# Fitting a minibinder helix to ubiquitin-related modifier 1

The starting design is a 71-residue minibinder that lays its second helix across ubiquitin-related modifier 1 from *Aspergillus oryzae*. All structures and outcomes here are computed rather than measured, so read every effect on binding as a prediction.

Target sequence: MTTDTEINPESARPEAHGSLSVTVEFTGGLEMLFSNERKHSVTLPARLSDGGRPSISFLLEYLVKNVMKDERKELFMLEDNVRPGILVLINDADWELEGEEKYELQPADNIVFVSTLHGG

Starting binder sequence: SRLIRLMLEYASALAKEVGALDRAIEALEAAGDGEDDEIIHELKIERGIAGRDYRHTMKAVEEQEEIEANQ

Co-folded model of the target and the binder:
């Protein structure tokens, strides 16, 4: 197989036009709010109406409005942020280390939401 | 104080747990056969929990130090 193997790295960047895809996972019981499915592929606009890029804050709102199948929003969010006691991992790193709700999503990010109350 | 020392001992145990989880995850990922993906996922979650508990314990130490400095 002969292919053009010299790819210019400067031109290989995330899609900037229409959409941004991430994987979202729920566990520790949170999956009950989201159709009892742990893994979700989520497609977001690459640009918000104000021209900015989607953050975790935007993702949270999107998940509640478009993905959540349970009316008990308070089990996931409180005052427009995740409920205390939920661990958020951004590509395996605690979001506390990445800027929390202000982290700007990147293509193919993996976001995990975990309720940390064991046995509860 | 004794309270601060006990909290620091707990934090040290959490740091050791994070390190052990790091090593286990690296070893399983290096094996690379895919059968361990669910286990790796769970270990990464446990690492996240221990890491958060470590950071919060260290914050509690700082707060306790401030309380004791006011005495």
């Amino acid at each position: 197989m002969t292919t053009d193997t010299e790819i210019n790295p400067e031109s290989a960047r995330p899609e900037a036009h229409g959409s941004l895809s991430v994987t979202v996972e729920f566990t520790g019981g949170l999956e009950m709010l989201f159709s009892n499915e742990r893994k979700h592929s989520v497609t977001l606009p690459a640009r918000l109406s104000d021209g900015g890029r989607p953050s975790i804050s935007f993702l949270l709102e999107y998940l509640v409005k478009n993905v959540m199948k349970d009316e008990r929003k308070e089990l996931f969010m409180l005052e427009d942020n995740v409920r205390p006691g939920i661990l958020v991992l951004i590509n395996d790193a605690d979001w506390e280390l990445e800027g929390e709700e202000k982290y700007e999503l990147q293509p193919a990010d993996n976001i995990v939401f975990v309720s940390t109350l064991h046995g509860g | 104080s004794r309270l601060i020392r006990l909290m620091l001992e707990y934090a040290s145990a959490l740091a050791k747990e994070v390190g052990a989880l790091d090593r286990a995850i690296e070893a399983l990922e290096a094996a690379g056969d895919g059968e361990d993906d669910e286990i790796i996922h769970e270990l990464k979650i446990e690492r996240g929990i221990a890491g958060r508990d470590y950071r919060h314990t260290m914050k509690a130490v700082e707060e306790q130090e401030e309380i004791e400095a006011n005495q």

Early in the helix, binder E38 forms a salt bridge with target R38, and binder K44 forms one with target D92, both partners lying in loops. Binder H41, I45 and R52 rest on the target's hydrophobic strand residues V112, V114 and L87, respectively. Farther along, binder R52 and R55 pair with an acidic patch formed by target D94 and E96. R55 also leans on target L97, and binder H56 hydrogen-bonds to target E96.

## The helix face over the strands and acidic patch

The first design combines the binder mutations H41Q and R52H, and it is predicted to be deleterious. Glutamine removes the ring that lay on target V112, while the shorter, mostly neutral histidine replaces an arginine paired with target D94 and E96. The binder has no reliable placement in the model, and the two effects cannot be separated. The starting design stays.

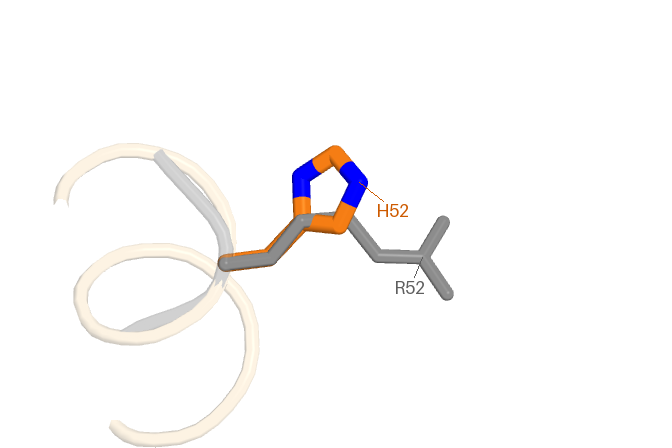
Binder mutation R52H, with the old side chain gray and the new one orange; target residues, blue in these close-ups, are too distant to appear here. Dashes in these pictures mark polar contacts in a single prediction; the discussion ignores those that don't recur across predictions.

G48T, made alone in the middle of the helix, is superior by the score. Glycine only grazes target L87, L89 and D94, whereas threonine sits against L89 and D94, probably filling a gap with a side chain suited to a partly oily, partly polar surface. Binder I49 also gains contact with target L87, although binder R55 stops packing against target D94. G48T is carried forward.

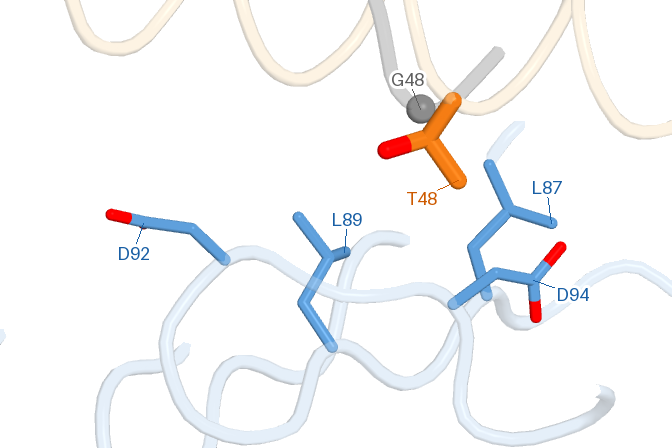
Binder mutation G48T beside target L87, L89, D92 and D94.

Adding H41Q and K44N gives a design that is far inferior by the score. In the best design so far, binder H41 rests against target R38, and binder K44 pairs with target D92. Asparagine has neither lysine's reach nor its charge, which may help explain why no dependable complex emerges. H41Q could also contribute, and neither mutation is kept.

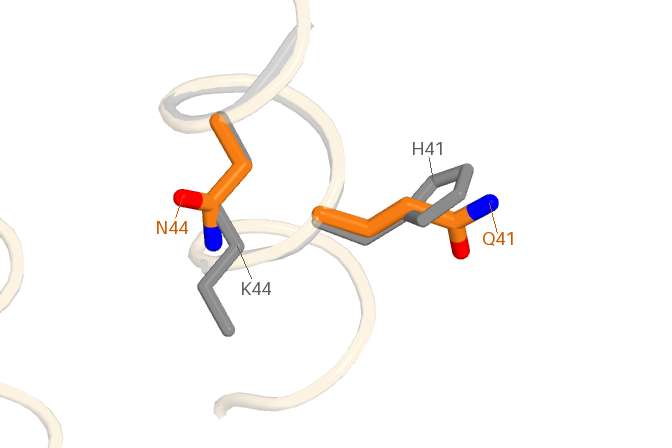
Binder mutations H41Q and K44N, with no target residue near enough to draw.

The pair T48L and R52Q is predicted to be strongly deleterious. Leucine may be too bulky where threonine meets target L89 and D94, and glutamine cannot reproduce arginine's salt bridges to target D94 and E96. The binder's position becomes too uncertain to check either idea. T48 and R52 remain.

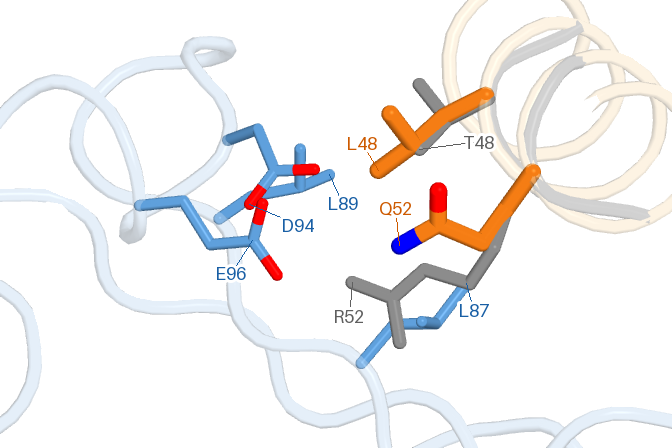
Binder mutations T48L and R52Q with target L87, L89, D94 and E96, the old binder overlaid on the new pose.

Next come G34P and R52H, which together are predicted to be beneficial. Binder position 34, early in the second helix, has no lasting target contact as either residue, though proline might stiffen the backbone there. Binder H52 keeps the contact with target L87 and trades arginine's salt bridges for packing and a hydrogen bond with target D94.

The binder also shifts. Its H41 now touches and hydrogen-bonds to target E25, and its E42 takes over from its E38 as the partner of target R38. Binder K44 loses its salt bridge to target D92, and binder I45 leaves target V114. Histidine is evidently acceptable at position 52 in this setting, unlike the first design's combination, but neither mutation can take sole credit. Both are carried forward.

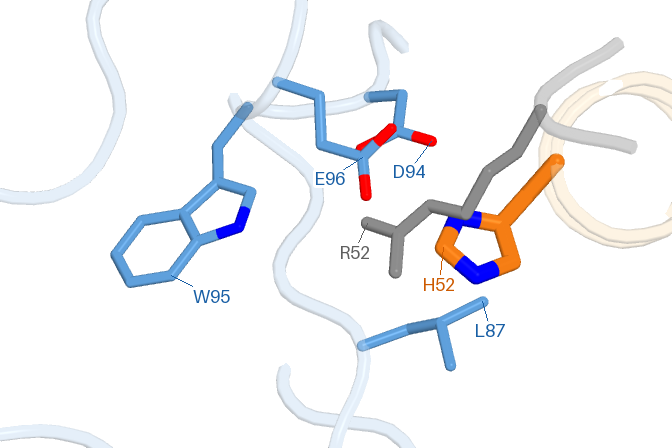
Binder mutation R52H among target L87, D94, W95 and E96.

## The first helix and the middle of the interface

D22Q, in the binder's first helix, is predicted to be neutral. Neither side chain holds a contact with the target, which probably explains why removing the charge matters little. Binder T48 picks up packing against target D92 and A93 without a clear payoff, so D22 stays.

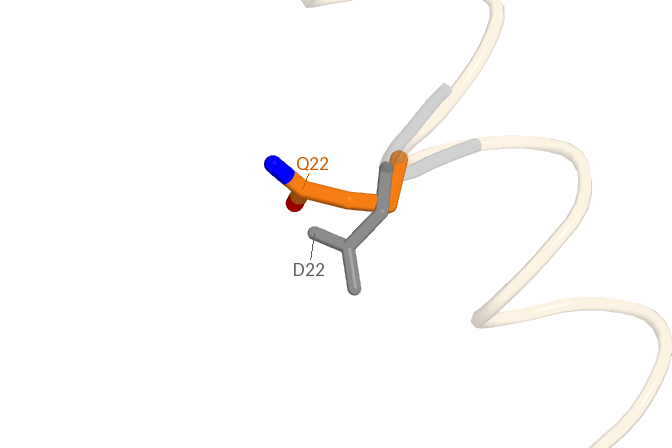
Binder mutation D22Q, with no target residue within drawing distance.

A design carrying Y10Q and T48A is inferior by the score. Binder Y10, in the first helix, hydrogen-bonds to the backbone of target G120, and glutamine loses that link. Alanine at position 48 still meets target L89 but gives up threonine's contact with target D94 and its hydrogen bond to the target D92 backbone. Binder K44 regains its salt bridge, while binder I49 leaves target V114 and binder R55 loses its pairing with target E96. The losses plausibly outweigh the gain, and both mutations are dropped.

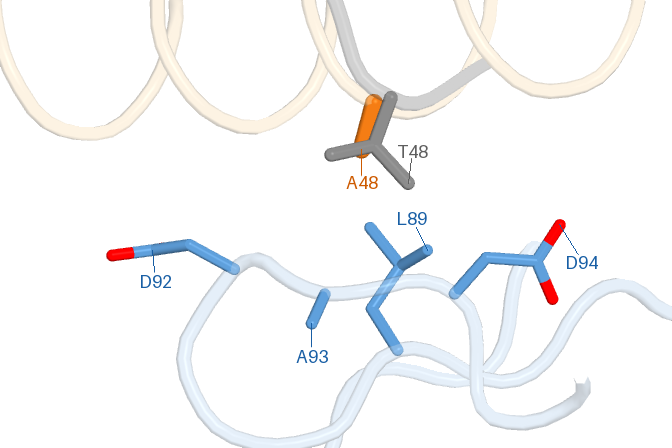
Binder mutation T48A near target L89, D92, A93 and D94.

With T48G and D53F, the design is superior by the score. The restored glycine only brushes target L89 and D92. At binder position 53, an aspartate that hardly reaches target H118 becomes a phenylalanine lying against target T116, adding nonpolar contact and removing a negative charge near an acidic surface. Since threonine beat glycine earlier, D53F is a tempting explanation, but the binder has shifted since then and neither mutation is isolated here. This becomes the best design so far.

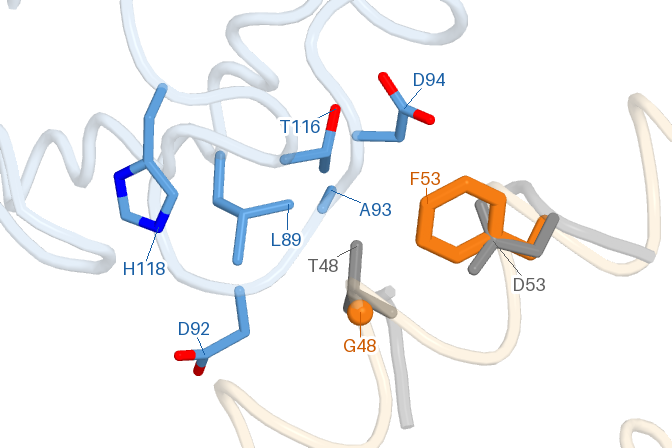
Binder mutations T48G and D53F with target L89, D92, A93, D94, T116 and H118.

Shortening a side chain with I49V leaves the score essentially unchanged. Isoleucine contacts target V114, and valine contacts both V114 and target L87. Either branched hydrophobic residue seems to suit these strands, and I49 is retained.

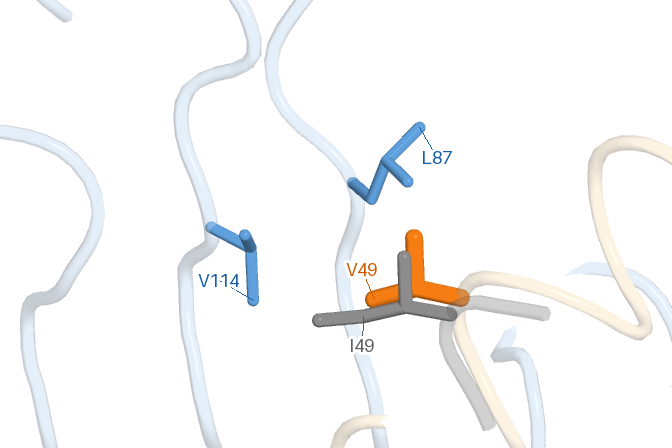
Binder mutation I49V beside target L87 and V114.

The prediction for S12A with A20S is neutral. Both positions lie in the binder's first helix and make no persistent target contact before or after. Binder H52 loses its packing against target D94 at no evident cost. Neither mutation is adopted.

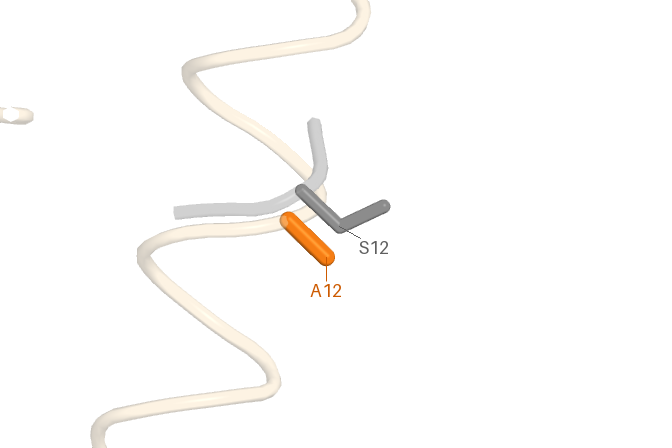
Binder mutation S12A, with no target residue close enough to show.

## Along the second helix, from the acidic patch to target R38

Together, I49F and H52Y are predicted to be severely deleterious. Binder I49 sits on target V114, while binder H52 fits against target L87 and hydrogen-bonds to target D94. Larger aromatic side chains may crowd this stretch, but the model finds no convincing arrangement, and either mutation could be responsible. The best design so far stands.

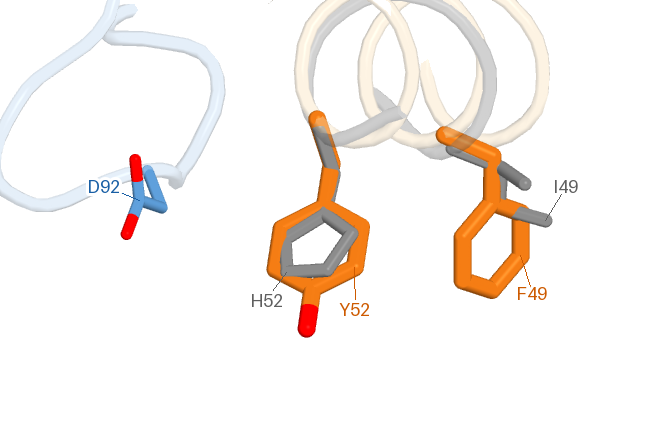
Binder mutations I49F and H52Y with target D92, the old binder overlaid on the new pose.

H56Y on its own is far inferior by the score. Binder H56 lies against target E96 and hydrogen-bonds to it, and with tyrosine the binder cannot be placed reliably. Tyrosine can also donate a hydrogen bond, so its greater length and different geometry are the likelier problem. H56 stays.

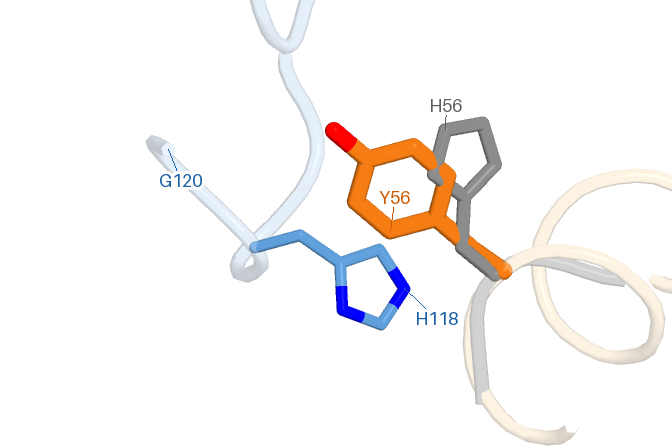
Binder mutation H56Y with target H118 and G120, the old binder overlaid on the new pose.

About one helical turn farther on, K59Y is predicted to be neutral. Neither residue engages the target consistently, which may be why a large ring is tolerated. Packing of binder H52 against target D94 and of binder R55 against target L97 disappears with little overall effect. K59 is kept.

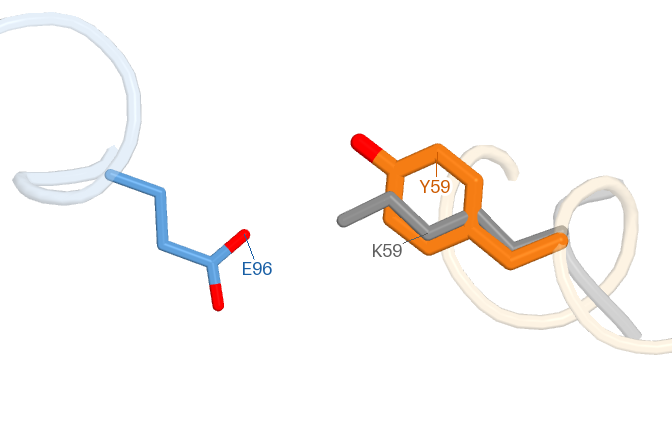
Binder mutation K59Y near target E96.

The mutation E42W is predicted to be strongly deleterious. Glutamate's salt bridge with target R38 gives way to tryptophan resting on target T27. Binder E38 and H41 now engage target R38, and binder I45 regains target V114. However, packing is lost between binder H41, K44 and H52 and target E25, D92 and D94, respectively. The bulky, uncharged ring appears to unsettle contacts along the helix, and E42 is retained.

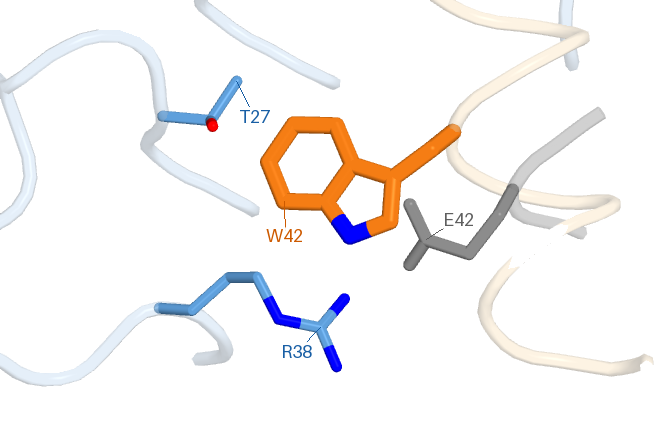
Binder mutation E42W beside target T27 and R38.

## The whole interface

The best design overall carries G34P, R52H and D53F, with position 48 back at glycine. It is far superior to the starting design by the score, although its interface is predicted with only moderate confidence.

Final binder sequence: SRLIRLMLEYASALAKEVGALDRAIEALEAAGDPEDDEIIHELKIERGIAGHFYRHTMKAVEEQEEIEANQ

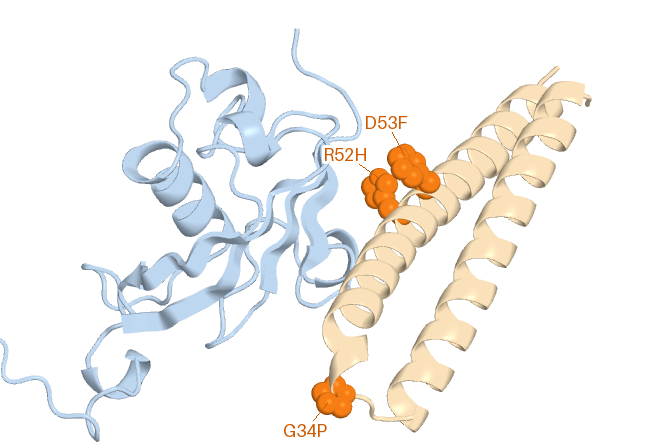
The final complex, with the target pale blue, the binder pale orange, and the side chains of G34P, R52H and D53F as orange spheres.

The predictions favor a helix with a hydrophobic center and polar ends. In the center, binder I45 covers target L89 and V112, isoleucine or valine at position 49 covers target V114, and binder F53 meets target T116. Glycine and threonine each appear at position 48 in improved designs, while alanine and leucine appear only in deleterious pairs.

At one end, the favored binder offers H41 as a hydrogen-bonding partner for target E25, an acidic E42 for target R38, and a long K44 against target D92. At the other, its compact H52 and H56 hydrogen-bond to target D94 and E96, respectively, and its positive R55 pairs with both.

The clearest mutations to avoid are E42W and H56Y, each strongly disfavored alone. H41Q, K44N, R52Q, I49F, H52Y and Y10Q deserve caution, though the evidence comes only from pairs. Mutations at binder positions 12, 20, 22 and 59, which lack steady target contacts, make little predicted difference.